Talking through a minibinder against an archaeal epimerase/dehydratase domain, one variant at a time

The target was an NAD-dependent epimerase/dehydratase domain-containing protein from a Methanosarcinales archaeon, possibly one domain of the full chain. Every structure, gain, loss and neutral result in this talk was computed, not measured.

The target's sequence read: MNNYFQGAYKGKRILITGHTGFKGSWLSLWLKEIGADIIGYALEPPTKPNLFEALSLGEKITHIIGDVRNEEHLLSVFEKYKP

The binder, 91 residues long, started as: DDQYNKDIDEILDKLEDKMKKALKGIMDKKEIKKHFKDLKKAFKSKDEDKIEKAFVKFENAFTGEPGDGKNHKFFRDYILKPARALFSFNN

The two are predicted to dock like this:
């Protein structure tokens, strides 16, 4: 259970930009369930309904509202979480 | 190989259960089960094209629109192989 894929992802910190979209939400849940620590950085979910809110991902991962075009903010996230 | 197949089954079963709860009223449970059956087969085959097609089909069912199918690199790099990552998605 705790060593999915020989523990390849366990304890890895992974930054996902766009985690509030369908693809990002699906991947975030998948990687979290196999043991990764997920940091999401994105604008608010783009649609209603959206998978991000349906899965309550904001309660399960580190969720940061931000715009990737804001280079200073994104750099601060890299400095803080060191993915 | 046998451990990989077991890991695929266990992880996708967990994801299926979470998806059934999360998509209640949005997508039928039988439809979700069929998508996850296809995903299991695809991941066990390790065929990137089959994996991409199964995922795109699931995404299209959720969004109600045809997908573009351009996500197999992301699945290879983060699902099939360990990778240090910064992801960026066009959604």

In the modelled complex, the binder's first helix ran over a greasy patch of the target. Ile11, Leu12 and Leu15 sat against target Trp30, Met19 against target Trp26 and Leu51, and Ala22 against target Ala54 and Leu55. Polar contacts framed that patch: Glu10 and Lys14 hydrogen-bonded to target Tyr4, and Lys18 formed a salt bridge with target Glu33. On the third helix, Phe55 and Phe62 covered target Phe22, while Glu59 formed a salt bridge with target Lys23. Near the binder's C-terminus, a short strand paired backbone to backbone with target Leu15 and Thr17 through Phe87, and Phe89 lay over target Ile16 and Leu27. This was the first incumbent, and each variant was compared with whichever design held that place.

Introduced into the binder, Ile8→Met and Phe55→Ile gave a predicted affinity that was conserved, so the incumbent stayed. On the first helix, Ile8 had touched target Phe5; Met8 kept that and reached target Trp30. On the third helix, Phe55 had covered target Phe22, Lys23 and Trp26, and Ile55 held only Trp26. A gain at one site may have offset a loss at the other.

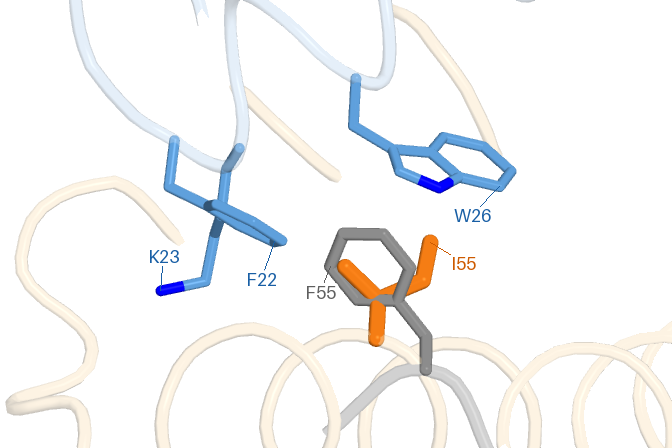
Phe55→Ile, with the old side chain in gray, the new one in orange and target Phe22, Lys23 and Trp26 in blue. Throughout, dashed lines are the polar contacts of just the one model drawn; some don't hold up in repeat predictions, and the text doesn't count them.

Ile11→Phe with Leu39→Asn likely disfavored complex formation, by the model's estimate, and the incumbent was kept. Ile11, mid-way along the first helix, had rested on target Tyr4, Trp30 and Ile34. Phe11 held all three and added Glu33, but the binder shifted, and Asp7 and Lys14 lost their hydrogen bonds to target Phe5 and Tyr4. Leu39, on the second helix, had only grazed target Trp26, and Asn39 had no lasting contact. The larger ring at 11 may have been hard to accommodate, though the pair left that unproven.

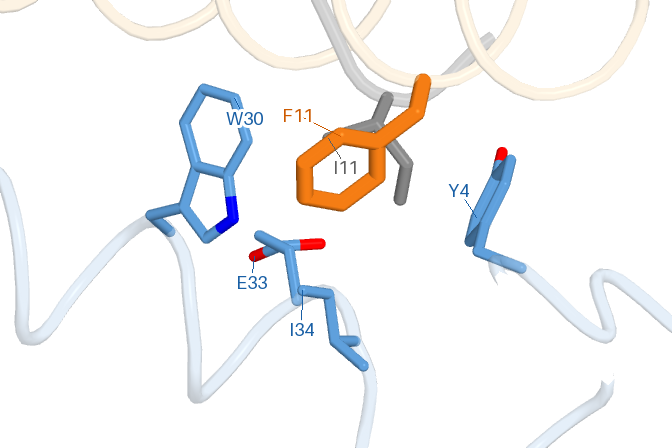
Ile11→Phe beside target Tyr4, Trp30, Glu33 and Ile34.

Leu12→Met with Ala22→Ile — predicted call: worse. The incumbent stood. Both positions were on the first helix. Met12 kept Leu12's contact with target Trp30 and added Trp26, and Ile22 still sat on target Ala54 and Leu55, as Ala22 had. The losses came elsewhere: Lys18 left target Leu29, Glu59 left the side of target Lys23, and Phe87 lost its backbone pairing with target Leu15. Extra bulk at 22 may have contributed, but the two substitutions were not separated.

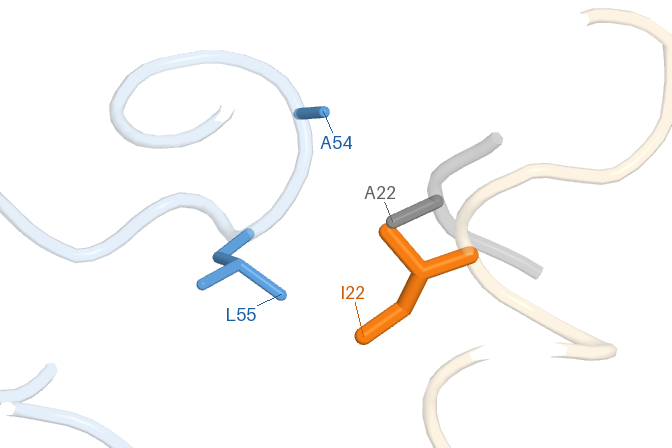
Ala22→Ile next to target Ala54 and Leu55.

Introduced into the binder, Ile26→Thr and Lys81→Arg gave a predicted affinity that was conserved, and the incumbent remained. Both residues sat in loops. Ile26 had touched target Pro49, and Thr26 did not. Lys81 had offered a hydrogen bond from its backbone to target Tyr9, which was absent with Arg81. Since the prediction hardly moved, neither contact seemed to carry much weight in this model.

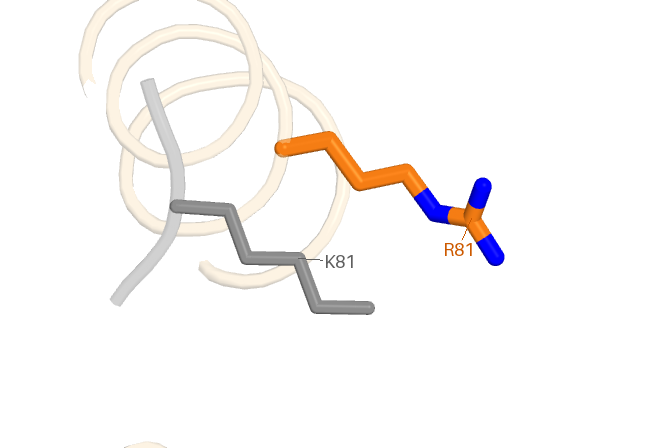
Lys81→Arg, with the old binder laid onto the new pose and no target residue close enough to be drawn.

Ile11→Phe with Lys14→Tyr likely disfavored complex formation, again as a prediction, so the incumbent was unchanged. Ile11 had sat among target Tyr4, Trp30 and Ile34, one helical turn from Lys14, which hydrogen-bonded to Tyr4. The model could not place this variant reliably, so its contacts could not explain the drop. Two aromatic rings side by side may simply have been too bulky for this stretch.

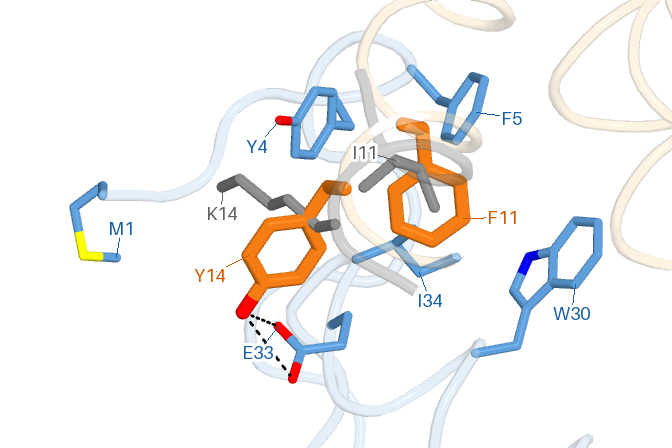
Ile11→Phe and Lys14→Tyr around target Met1, Tyr4, Phe5, Trp30, Glu33 and Ile34.

Ile11→Val with Met19→Ile — predicted call: no difference. The incumbent held its place. Val11 kept every partner Ile11 had: target Tyr4, Trp30 and Ile34. Further along the same helix, Met19 had touched target Trp26 and Leu51, while Ile19 touched Trp26 and Leu29. Both substitutions swapped one greasy side chain for another of modest size, which probably explains the neutral result.

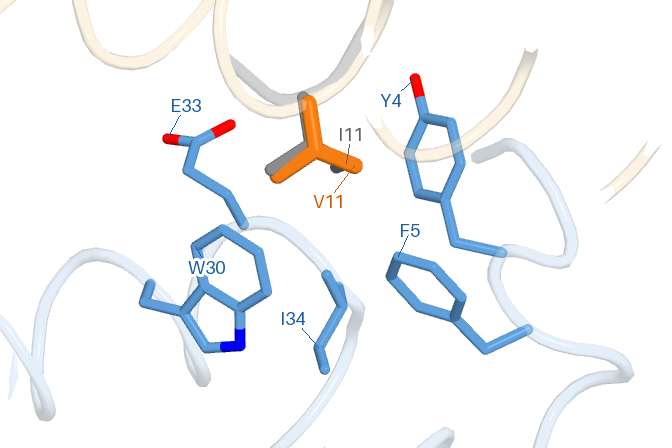
Ile11→Val near target Tyr4, Phe5, Trp30, Glu33 and Ile34.

Introduced into the binder, Met19→Phe and Phe89→Val gave a predicted affinity that was conserved, and the incumbent was not replaced. Phe19 kept target Trp26 and Leu51 and added Leu29 and Leu55. On the C-terminal strand, Phe89 had covered target Ile16, Lys23, Gly24 and Leu27, whereas Val89 only brushed Lys23 and Leu27. Phe87 also lost its backbone pairing with target Leu15. The larger side chain at 19 may have compensated for the smaller one at 89.

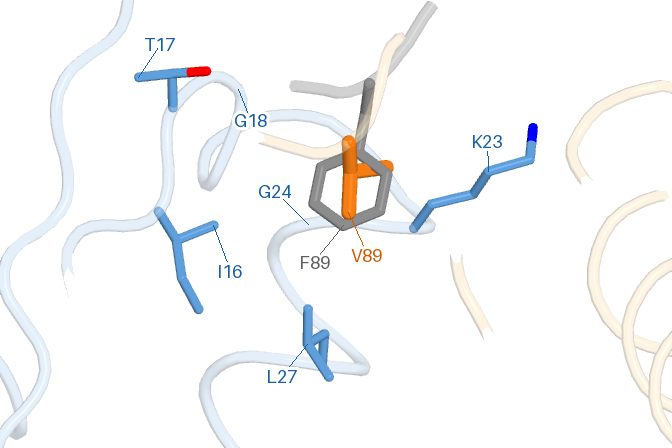
Phe89→Val by target Ile16, Thr17, Gly18, Lys23, Gly24 and Leu27.

Glu59→Leu with Phe74→Thr likely disfavored complex formation in the prediction, and the incumbent stayed. Glu59, on the third helix, had touched target Phe22 and paired its charge with target Lys23. Phe74, on the fourth helix, had covered target Leu27. No trustworthy pose came back, so the new contacts were unknown. Replacing an aromatic ring with small, polar Thr beside a leucine was one plausible cause.

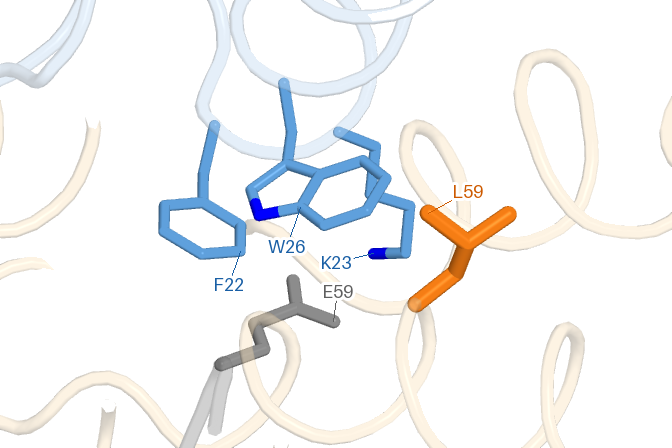
Glu59→Leu laid onto the earlier design's pose, with target Phe22, Lys23 and Trp26.

Glu59→Tyr with Lys81→Phe — predicted call: worse. The incumbent was retained. Tyr59 still touched target Phe22 and Lys23, but without the salt bridge. Phe81 merely grazed target Tyr9, where the Lys81 backbone had hydrogen-bonded. The binder shifted, Phe62 came away from target Leu51, and Asn71 from target Lys23. An aromatic ring at 59 may have been too bulky, but the pairing with Phe81 kept that open.

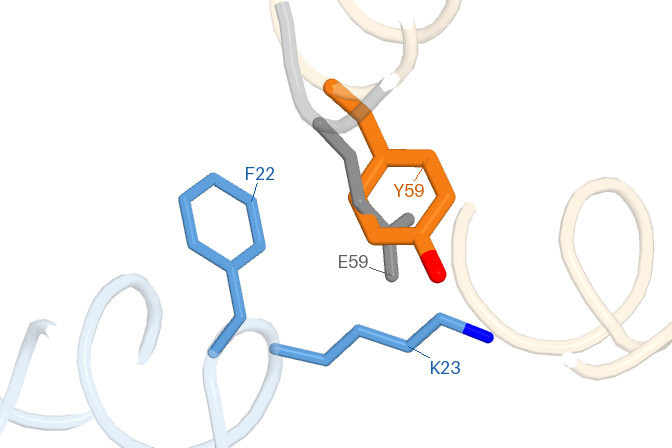
Glu59→Tyr against target Phe22 and Lys23.

Introduced into the binder, Leu12→Lys and Asp77→Ala gave a predicted affinity that was compromised, leaving the incumbent in place. Leu12 had rested on target Trp30, and Lys12 found no lasting partner. On the fourth helix, Asp77 had skimmed target Tyr9, and Ala77 skimmed Ile16 instead. The pose moved, and Ile79 lost target Trp30 while Leu86 lost target Leu15. A charged side chain probably suited the greasy surface around Trp30 poorly.

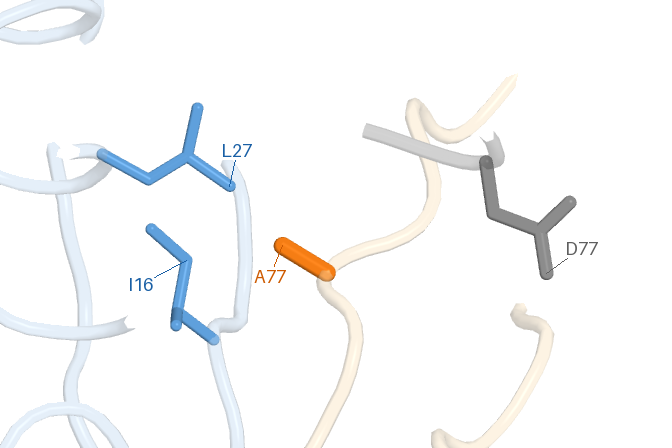
Asp77→Ala, with the old binder laid onto the new pose and target Ile16 and Leu27 drawn.

Arg84→Pro with Leu86→Val likely favored complex formation, according to the prediction, and this variant became the new incumbent. Arg84, in the loop before the C-terminal strand, had no lasting contact, and Pro84 only skimmed target Ile14. Val86 kept both of Leu86's partners, target Leu15 and Phe78, and Phe89 picked up target Gly18. These small changes did not fully explain the gain, and the two substitutions were never tested apart.

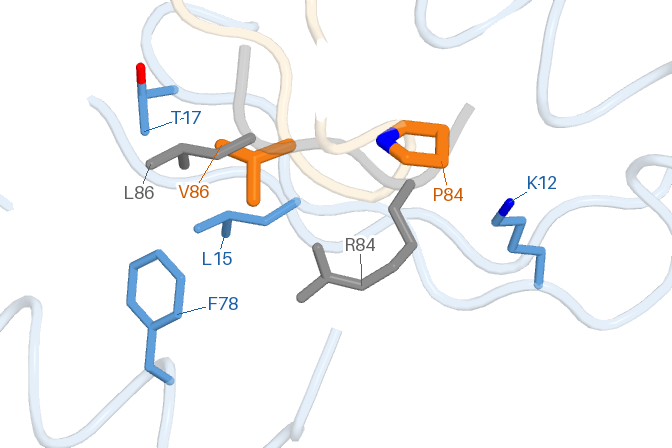
Leu86→Val and Arg84→Pro near target Lys12, Leu15, Thr17 and Phe78.

Lys18→Arg with Leu39→Met — predicted call: no difference. The new incumbent stayed. Lys18, on the first helix, had touched target Leu29 and formed a salt bridge with target Glu33, and Arg18 did both. Met39 held target Trp26 just as Leu39 had. With the positive charge kept at 18 and a greasy side chain kept at 39, a neutral result was unsurprising.

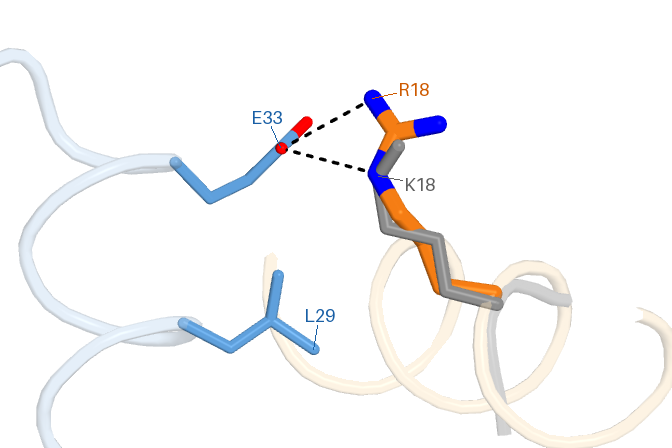
Lys18→Arg facing target Leu29 and Glu33.

Introduced into the binder, Phe58→Lys and Phe62→Gln gave a predicted affinity that was severely compromised, and the incumbent was kept. Both sat on the third helix. Phe58 had rested on target Trp26, which Lys58 scarcely reached. Phe62 had covered target Phe22, Asn50 and Leu51, and Gln62 only skimmed Phe22. Phe55 also lost its contact with Phe22. Swapping two aromatic rings for a charged and a polar side chain probably stripped this area of its greasy cover.

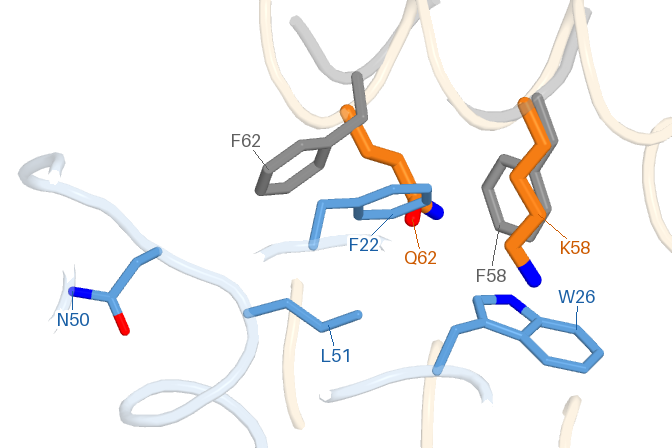
Phe62→Gln and Phe58→Lys with target Phe22, Trp26, Asn50 and Leu51.

Glu59→Gln with Phe89→Val likely favored complex formation in the model, and the variant took over as incumbent. Gln59 kept target Phe22 but let go of Lys23. Val89 kept its backbone pairing with target Thr17 and its contacts with Lys23 and Gly24, while giving up Ile16, Gly18 and Leu27. Elsewhere, Phe62 gained target Pro49 and Phe58 gained target Phe22. Phe89→Val had been neutral alongside Met19→Phe, so the gain could not be assigned to either substitution, and the contacts explained it only in part.

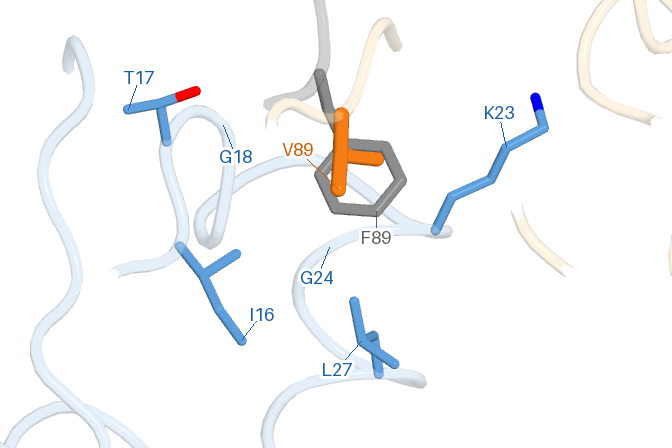
Phe89→Val beside target Ile16, Thr17, Gly18, Lys23, Gly24 and Leu27.

Phe36→Tyr with Phe87→Ile — predicted call: better. This variant became the incumbent in turn. On the second helix, Phe36 had lain against target Trp26, and Tyr36 hydrogen-bonded to it. On the C-terminal strand, Ile87 kept the backbone pairing with target Leu15 and Thr17 and the contacts with Ile14, Ile16 and Leu27, losing only Leu31 among its greasy partners. Met19 and Leu39 came away from Trp26, while Phe43 moved onto it. The polar group that Tyr adds may have helped, though Ile87 could equally have mattered.

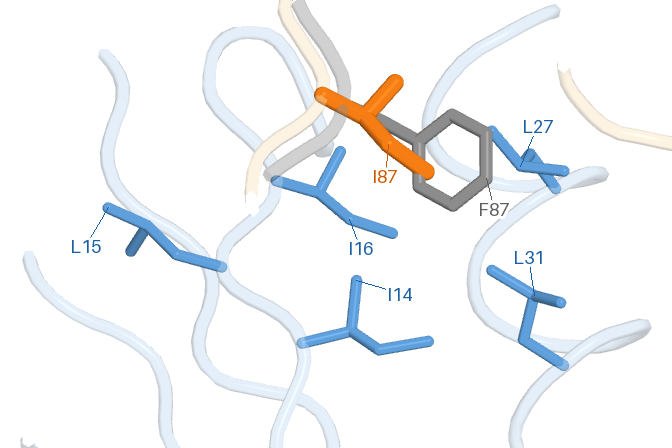
Phe87→Ile among target Ile14, Leu15, Ile16, Leu27 and Leu31.

Introduced into the binder, Phe74→Glu and Ile79→Met gave a predicted affinity that was compromised, so the incumbent stood. Both were on the fourth helix. Phe74 had covered target Lys23 and Leu27, and Glu74 held neither. Met79 kept target Trp30 and gained Trp26, but lost Leu27. Ala83 also lost its backbone hydrogen bond to target Tyr9. Putting a charge where a ring had covered Leu27 was the likelier problem, as an inference.

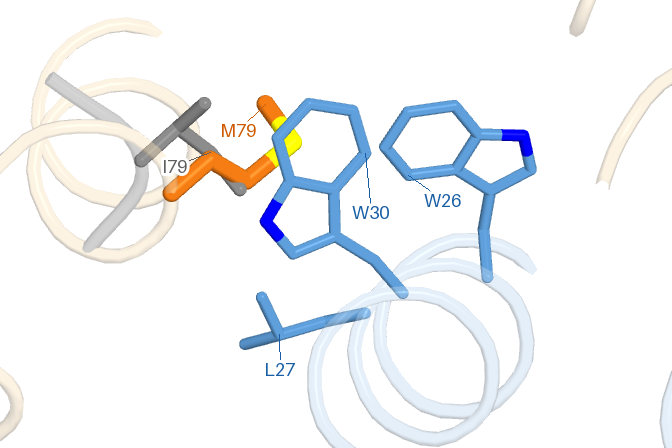
Ile79→Met with target Trp26, Leu27 and Trp30.

Gln59→Asp with Val89→Phe likely disfavored complex formation, and by a large predicted margin, so the incumbent was untouched. Asp59 kept target Phe22 and gained a salt bridge with target Lys23. Phe89 recovered target Ile16, Gly18 and Leu27 and kept the backbone pairing with Thr17. Yet Phe43 lost target Trp26, Phe55 lost Lys23 and Phe62 lost Pro49. The listed contacts did not account for so large a fall.

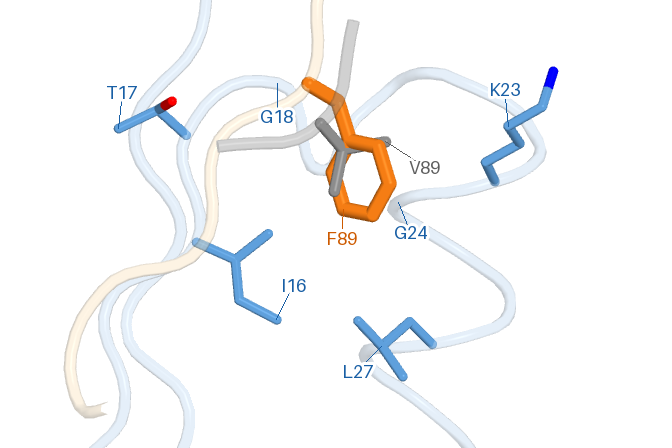
Val89→Phe by target Ile16, Thr17, Gly18, Lys23, Gly24 and Leu27.

Gln59→Tyr with Phe62→Trp — predicted call: worse. The incumbent remained. Tyr59 touched target Phe22 and Lys23, one partner more than Gln59. Trp62 kept target Phe22, Pro49 and Asn50 but lost Leu51. Phe43 left target Trp26, and Asn71 lost its hydrogen bond to Lys23. Both new side chains were larger than the old, and crowding on the third helix was a reasonable guess.

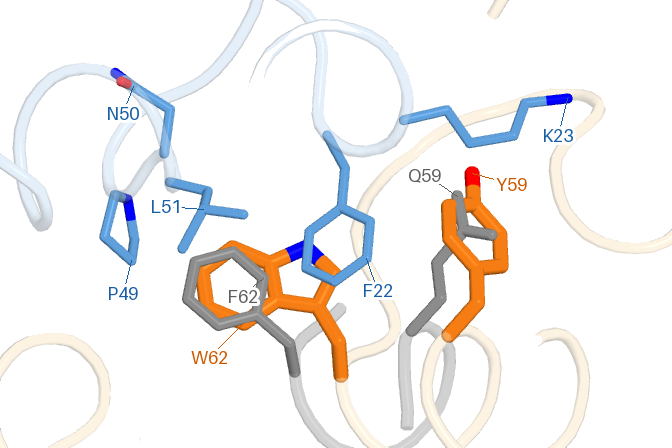
Phe62→Trp and Gln59→Tyr around target Phe22, Lys23, Pro49, Asn50 and Leu51.

Introduced into the binder, Glu10→Ala and Lys14→Ala gave a predicted affinity that was conserved, and the incumbent was kept. Both Glu10 and Lys14, on the first helix, had hydrogen-bonded to target Tyr4. Ala10 still touched Tyr4 without that bond, and Ala14 rested on target Glu33. The predictions therefore put little weight on these two hydrogen bonds.

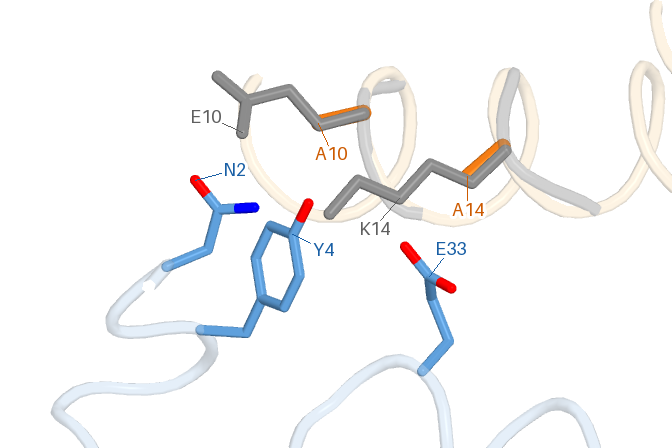
Lys14→Ala and Glu10→Ala near target Asn2, Tyr4 and Glu33.

That left the variant with Tyr36 and Ile87 as the overall best, predicted to bind far better than the starting design. It carried six substitutions: Phe36→Tyr, Glu59→Gln, Arg84→Pro, Leu86→Val, Phe87→Ile and Phe89→Val.

Its sequence read: DDQYNKDIDEILDKLEDKMKKALKGIMDKKEIKKHYKDLKKAFKSKDEDKIEKAFVKFQNAFTGEPGDGKNHKFFRDYILKPAPAVISVNN

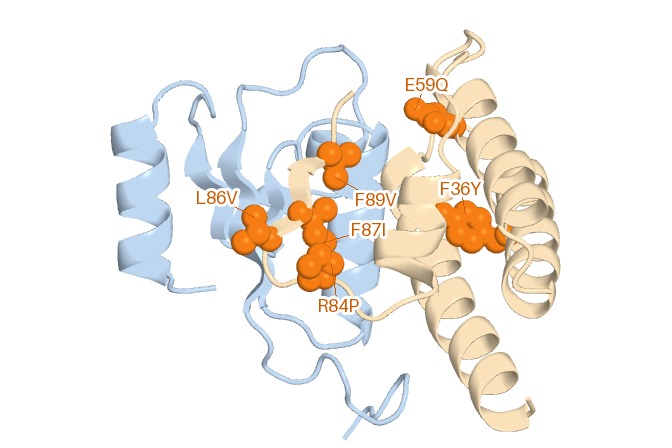
The whole final complex, with the target in pale blue, the binder in pale orange and the side chains that differ from the start as orange spheres.

So what did this target want from a binder? On the first helix, the predictions favored greasy side chains of moderate size against target Trp30. Ile or Val served at 11, while Phe11 appeared in two losing pairs. Leu at 12 was best left alone, since both Met12 and Lys12 came with losses. Position 19 was forgiving, taking Met, Ile or Phe. At 18, a positive charge facing target Glu33 was kept throughout, and Lys and Arg did equally well.

On the third helix, the predictions favored keeping Phe58 and Phe62 over target Trp26, Phe22 and Leu51. Losing both rings together was very costly, and Trp62 also came with a loss. At 59, Gln was in the only winning pair, while Leu, Tyr and Asp all arrived in losing ones, so a salt bridge to target Lys23 was no guarantee of a gain. On the fourth helix, Phe74 was worth keeping against target Leu27, as both Thr and Glu came with losses.

On the C-terminal strand, the predictions favored compact, branched side chains, with Val at 86 and 89 and Ile at 87, while the backbone paired with target Leu15 and Thr17. Pro84 and Tyr36 also arrived with gains. All of these came in pairs, so their separate shares stayed unknown.

The things to avoid were polar or charged side chains in place of the rings at 58, 62 and 74, a charge at 12, and added bulk at 11 and 59. The outer polar contacts to target Tyr4 looked dispensable. Above all, a longer list of contacts did not reliably mean a better prediction.